A leucine on a loop, with a phenylalanine right beside it, marked the binding site on the DUF4833 domain-containing protein from Sediminibacterium.

Target sequence: MPTTMDPQDTFPVPTNIKNQLFYLQRTTNTNTVIYALNINDKGVLDESNPVKVFWIRYPEGGMQKDLNFIQKAFAYGTLSKKNKDGSFTIQLVAYKKKPFTLKKSPLDNTYKLYTLINNKEAEIKRVFIKIDPGGSLFSPNIAYVEMKGKEAISSKPIMERFKP

Starting minibinder, 84 residues: GLQDLIKEVEEQGYTLKEEYDFKLQNGMPVRYALLKKDKFRIDIVQYGENAVVFLFDADTDLELSDIEIPIEERFSEDFLKLIQ

The two are predicted to dock like this:
């Protein structure tokens, strides 16, 4: 079945990002938010802040840039909580009701970020937010959110669109 | 304060489009101003004694610059030239 052309299909795919978990893109430009494991040079996870978040500014030659306070606190930042089993619950500050679990994959024993996609446990790879005109900085007009990933065990591609 | 920052932006030819106070969902009070001039949009977000100021391309929504300054300070000459 031919794929419907979606504006996000022309977006760049981040490459060579150390410890990348997933990336987030939104209309109307290619600026990309990277979510990556926050581990030190000795491979030790920062348990108080296990996911670091930063820009790749593709319109500006792909430079890496820190988030400012507003972007981190109210748009793209994360909240984390360590669970009793050693995994972490991760929430996006802008959409807390869709939590993620940071835990080691049984397949390769590396940390991956999991959530439900189409009611199946999946490793999240990409979040895309379609934003229509008519919104504001704190109240964007979101048409849909798309989550793409791989099923946790089968590794089959999986995707869901929803209206938040 | 915020009104002084707004005046500095208006002196660069911008028009104030929106200004209001609200509380974010976490309870933090913010004051917000939206200004426009042709292809540029400036959002000033005051929280406590600081502000984050965004410069966007209004057509593409591309963030061209952002700065954080104390609310009682004024914009640098470099930033004022950037937003002209």
């Amino acid at each position: 079945m031919p794929t419907t052309m979606d504006p996000q299909d022309t977006f760049p795919v981040p490459t060579n990002i150390k410890n990348q978990l997933f990336y987030l893109q939104r209309t109307t430009n290619t600026n990309t938010v990277i979510y990556a494991l926050n581990i030190n040079d000795k491979g030790v996870l920062d348990e108080s802040n296990p996911v670091k978040v930063f820009w790749i500014r593709y319109p500006e030659g792909g430079m890496q840039k820190d988030l400012n306070f507003i972007q981190k606190a109210f748009a793209y930042g994360t909240l984390s909580k360590k669970n009793k089993d050693g995994s972490f619950t991760i929430q996006l500050v802008a959409y807390k009701k869709k939590p993620f679990t940071l835990k080691k994959s049984p397949l390769d024993n590396t940390y991956k970020l999991y959530t439900l996609i189409n009611n199946k446990e999946a490793e999240i790879k990409r979040v895309f937010i379609k934003i229509d005109p008519g919104g504001s900085l704190f109240s964007p007009n979101i048409a849909y959110v798309e989550m793409k990933g791989k099923e946790a065990i089968s590794s089959k591609p999986i995707m869901e669109r929803f209206k938040p | 304060g915020l009104q002084d920052l707004i005046k500095e932006v208006e002196e660069q030819g911008y028009t104030l489009k929106e200004e209001y106070d609200f509380k974010l969902q976490n309870g933090m009070p913010v004051r917000y101003a939206l200004l426009k001039k042709d292809k540029f949009r400036i959002d000033i977000v005051q929280y406590g004694e600081n502000a984050v100021v965004f410069l966007f391309d209004a057509d593409t929504d591309l963030e061209l610059s952002d700065i954080e300054i104390p609310i009682e300070e004024r914009f640098s000459e470099d930033f004022l030239k950037l937003i002209q």

All structures and binding effects described here came from computation, not measurement.

The starting binder laid its strands against that pair, target L137 and F138, and against the target's helical F69, I70 and F74. Binder E63 and D66 met a basic patch at target R57 and K65.

## Candidate 1: positions 52 and 60

With V to S at position 52 and T to L at position 60, computed binding went down. Binder S52, on strand 4, still touched target I70, but loop residue L60 lost the backbone hydrogen bond to target T28. The pose shifted, and binder F54 lost contact with target N68 and Q71. The starting sequence remained the working design.

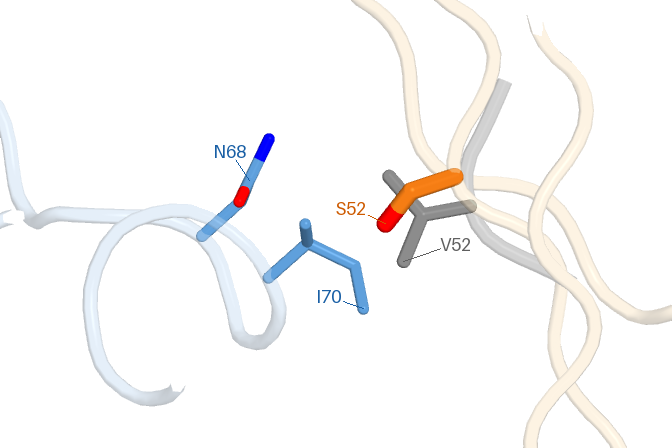
V to S at position 52 is shown near target N68 and I70, with the old side chain gray, the new one orange and target residues blue. Dashes in these pictures mark polar contacts in a single prediction; the text follows the consensus of the predictions, so the two can differ.

## Candidate 2: positions 54 and 56

F to S at position 54 and F to I at position 56 sent computed binding far down. Both strand 4 rings had rested on target L137, and binder F54 had also reached target N68, I70 and Q71. No reliable pose emerged, plausibly because so much nonpolar surface was gone. Neither mutation was kept.

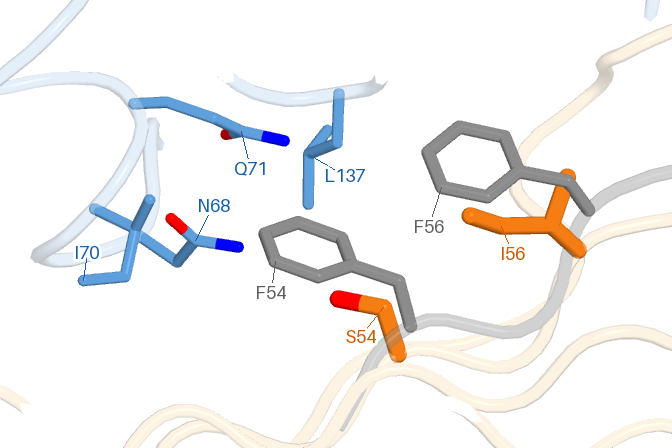
F to S at position 54 and F to I at position 56 are shown with target N68, I70, Q71 and L137.

## Candidate 3: positions 22 and 61

F to Q at position 22 came with D to G at position 61, and computed binding went up. On strand 1, glutamine lay against target F138 as the ring had. The loop glycine gave up a backbone hydrogen bond to target N29, while binder Q25 gained one to the backbone of target F74. Glycine's flexibility may have eased the fit, though its effect was not isolated. This became the working design.

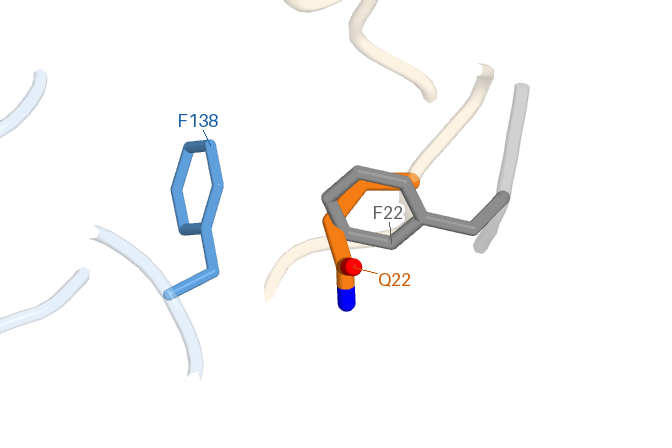
F to Q at position 22 is shown beside target F138.

## Candidate 4: positions 25 and 69

After Q to P at position 25 and I to K at position 69, computed binding rose. The loop proline lost glutamine's hydrogen bond but stayed against target F74, an aromatic partner suited to its ring, and binder L24 gained contact with target F69. Binder position 69, on strand 5, had no steady target contact before or after. Both mutations were carried forward, their separate contributions unknown.

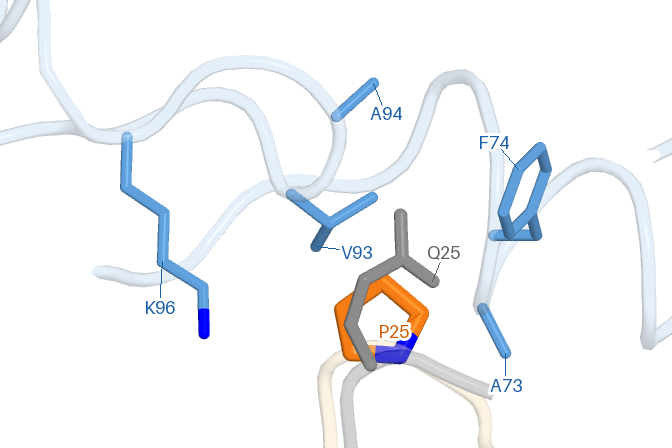
Q to P at position 25 is shown with target A73, F74 and K96.

## Candidate 5: positions 52 and 66

Pairing V to F at position 52 with D to N at position 66 brought computed binding down sharply. Binder F52 touched target N68 and I70, as valine had. On strand 5, neutral asparagine lost the aspartate's salt bridges to target R57 and K65. The missing charge was a likely cause, though the bulkier ring could have contributed. The pair was dropped.

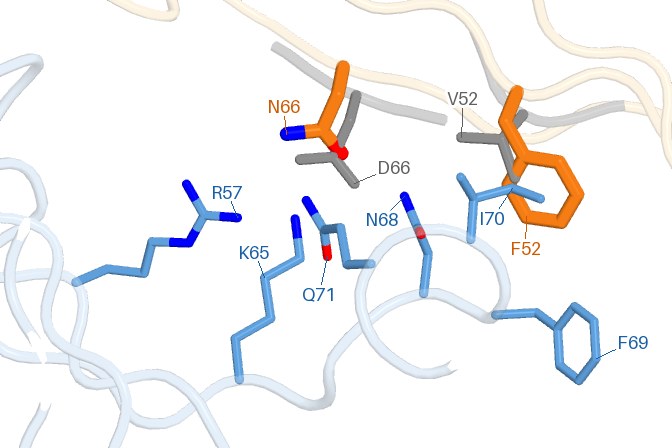
D to N at position 66 and V to F at position 52 are shown with target R57, K65, N68 and I70.

## Candidate 6: positions 45 and 68

With V to P at position 45 and E to D at position 68, computed binding fell steeply. Binder V45 had touched target I70 and F138, and binder E68 had hydrogen-bonded to the backbone of target F69. The candidate could not be placed with confidence and was discarded. Proline, lacking a backbone NH, may have disrupted strand 3.

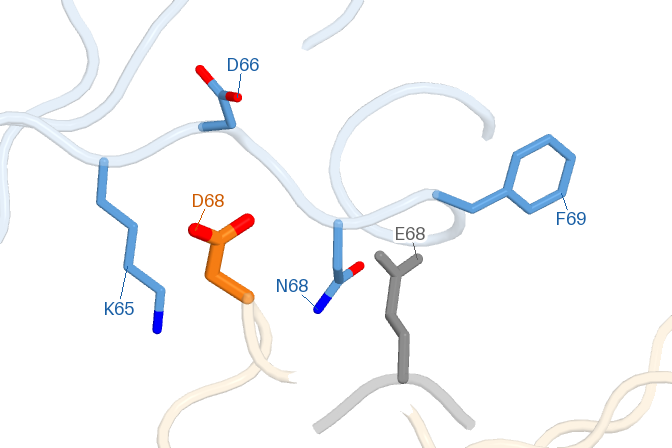
E to D at position 68 is laid onto the earlier design's pose, near target K65, N68 and F69.

## Candidate 7: positions 54 and 66

F to I at position 54 and D to S at position 66 produced a large drop in computed binding. Isoleucine only grazed target N68, where the ring had also spanned target I70, Q71 and L137. Serine lost the salt bridges to target R57 and K65. Either loss could have explained the drop, and the working design stood.

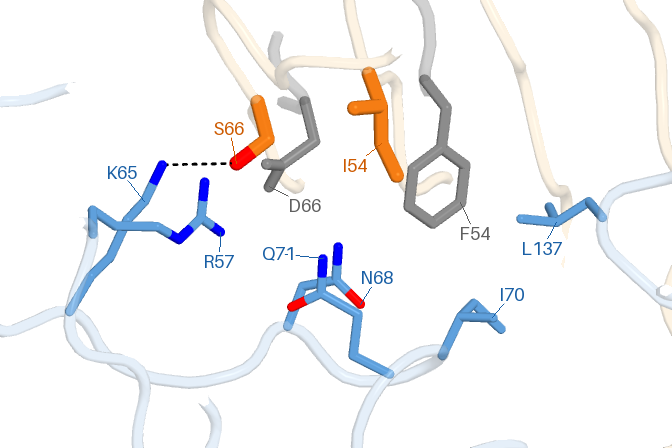
F to I at position 54 and D to S at position 66 are shown with target R57, K65, I70 and L137.

## Candidate 8: positions 47 and 63

Y to E at position 47 and E to S at position 63 left computed binding about level. Binder E47, on strand 3, still touched target F69, suggesting that the ring was dispensable. The loop serine traded a hydrogen bond to target Q71 for backbone hydrogen bonds with target T28 and N29. Gains and losses may have cancelled, and the mutations were not adopted.

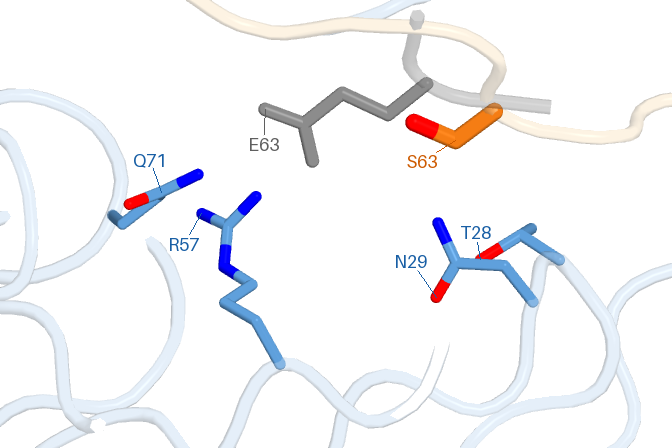
E to S at position 63 is shown among target T28, N29, R57 and Q71.

## Candidate 9: positions 63 and 68

When E to F at position 63 joined E to Q at position 68, computed binding went far down. Binder F63 leaned on target R57 without the hydrogen bond to target Q71, while binder Q68 kept its bond to the backbone of target F69. Adding a large ring and shedding negative charge may have suited this basic region poorly. Both were set aside.

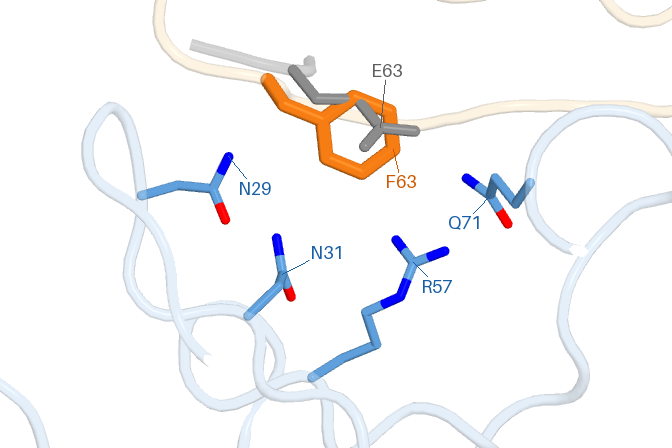
E to F at position 63 is shown with target N29, R57 and Q71.

## Candidate 10: positions 22 and 47

Q to W at position 22 and Y to I at position 47 lowered computed binding greatly. The old residues had touched target F138 and F69, respectively. Tryptophan may have been too bulky, but without a dependable pose the contacts could not settle the cause. The working design was unchanged.

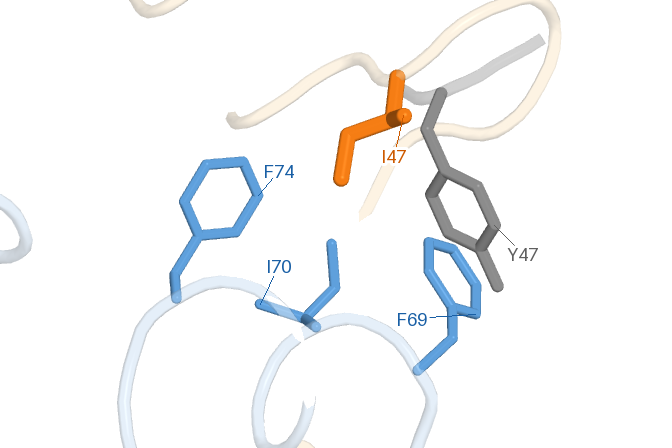
Y to I at position 47 is shown near target F69, I70 and F74.

## Candidate 11: positions 43 and 47

With D to E at position 43 and Y to S at position 47, computed binding went up. Binder E43, on strand 3, kept the aspartate's contact with target L137, added one with target S136 and hydrogen-bonded to the L137 backbone. Its extra methylene probably supplied the reach. Binder S47 still touched target F69, and both mutations entered the working design.

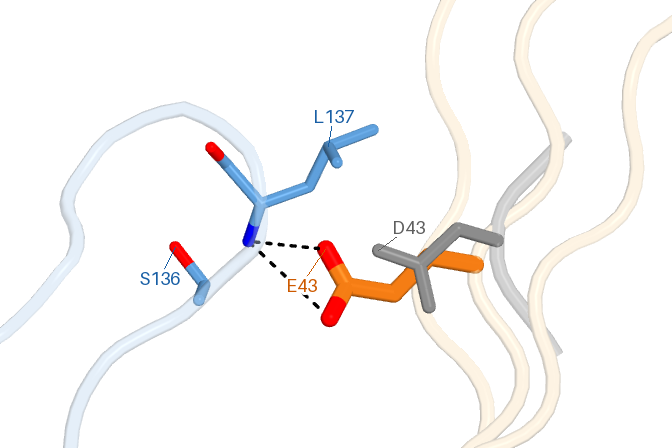
D to E at position 43 is shown beside target S136 and L137.

## Candidate 12: positions 43 and 54

E to S at position 43 and F to L at position 54 drove computed binding down steeply. The short serine lost the hydrogen bond and scarcely reached target L137. Binder L54 held on to target L137 but not to I70 or Q71, suggesting that leucine was too small to bridge loop and helix. Neither was retained.

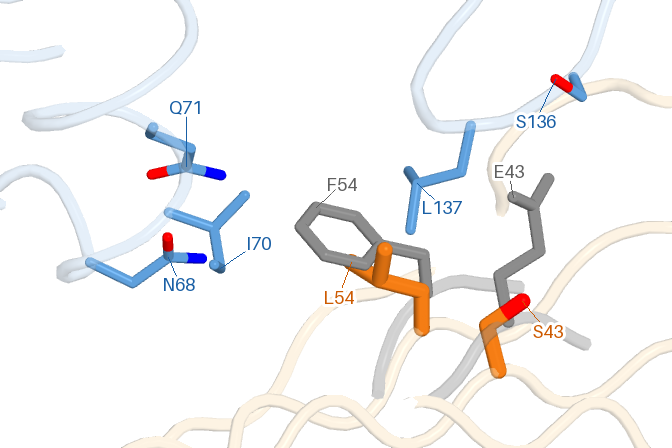
F to L at position 54 and E to S at position 43 are shown with target I70, Q71, S136 and L137.

## Candidate 13: positions 22 and 61

Q to I at position 22 was combined with G to D at position 61, and computed binding fell a long way. Binder Q22 had rested on target F138, while G61 had only brushed target T28. The candidate had no reliable pose and was dropped. The contacts did not explain this, since the starting design had docked with D61 present.

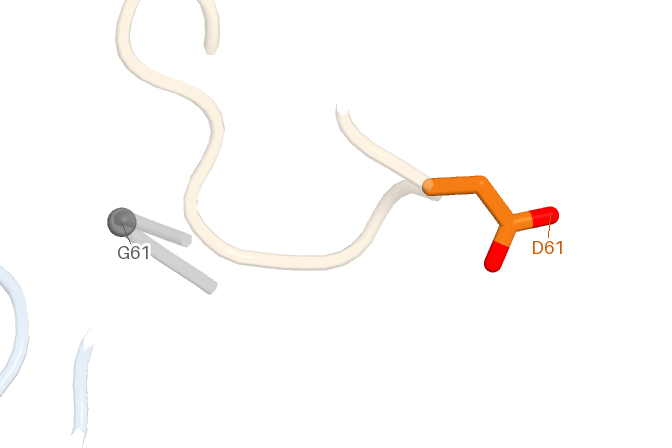
G to D at position 61 is laid onto the earlier design's pose, with no target residue close enough to draw.

## Candidate 14: positions 54 and 66

Following F to M at position 54 and D to S at position 66, computed binding dropped heavily. Methionine, flexible and without a flat face, left target I70 and Q71 and hardly met L137. Serine lost the salt bridge to target R57 and the hydrogen bond to target Q71. Both losses plausibly mattered, and the working design stayed.

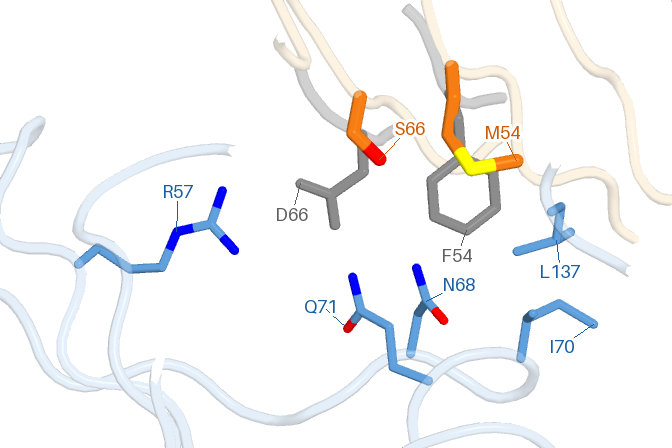
F to M at position 54 and D to S at position 66 are shown with target R57, I70, Q71 and L137.

## Candidate 15: positions 43 and 68

E to D at position 43 and E to N at position 68 took computed binding far down. Binder D43 touched target L137 without bonding to its backbone, consistent with a need for glutamate's length. Asparagine also lost binder E68's faint contacts with target N68 and F69, so the cause was not isolated. The pair was rejected.

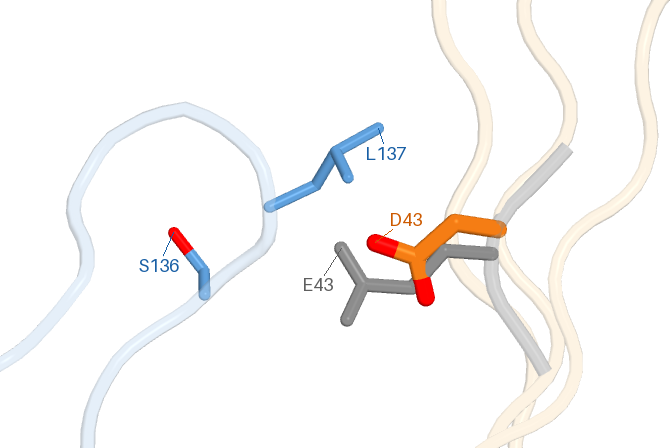
E to D at position 43 is shown beside target S136 and L137.

## Candidate 16: positions 60 and 66

With T to S at position 60 and D to S at position 66, computed binding went down by a wide margin. Binder S60 skimmed target P133 just as threonine had. Binder S66 lost the salt bridge to target R57, and binder E63 lost its bonds to target R26, T28 and N29. Removing the aspartate seemed the likelier cause, and neither mutation was kept.

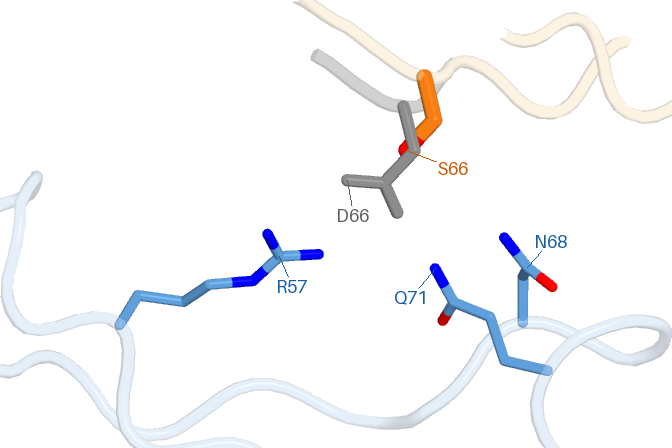
D to S at position 66 is shown with target R57, N68 and Q71.

## The resulting design

Candidate 11 was the best overall, with computed binding far above the start and a confidently predicted interface. It carried F to Q at position 22, Q to P at position 25, D to E at position 43, Y to S at position 47, D to G at position 61 and I to K at position 69.

Final sequence: GLQDLIKEVEEQGYTLKEEYDQKLPNGMPVRYALLKKDKFRIEIVQSGENAVVFLFDADTGLELSDIEKPIEERFSEDFLKLIQ

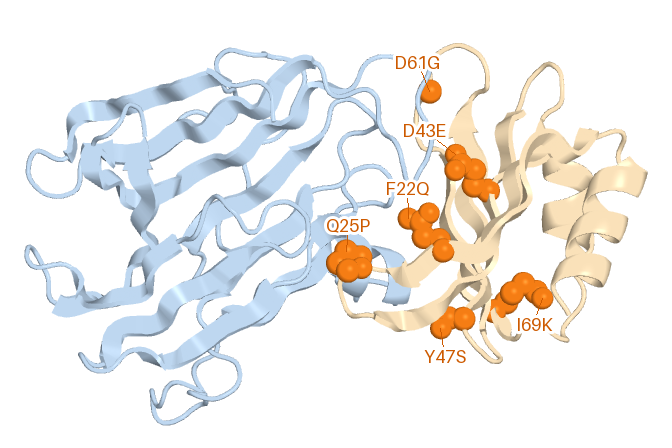
The whole final complex is shown with the target pale blue, the binder pale orange and the side chains that differ from the start as orange spheres.

## What this target wanted

Mutations came in pairs, so each positional preference was an inference. The predictions favored phenylalanine at binder position 54, bridging target I70, Q71 and L137, and aspartate at binder position 66, facing target R57. At binder position 43 they favored glutamate, long enough to reach the backbone of target L137.

Around these, nonpolar binder L24, P25, M28, V45 and V52, together with Q22 and Y32, covered target F69, I70, F74 and F138. The favored binder loop carried G61 and E63, the latter bonding to target R26, T28 and N29. Binder position 47 needed no ring, and serine sufficed.

The changes to avoid, each seen in candidates with much lower computed binding, were a nonaromatic residue at binder position 54, a neutral one at 66, a shorter one at 43, proline at 45, a bulky ring at 52 or 63, tryptophan or isoleucine at 22, and replacement of binder E68.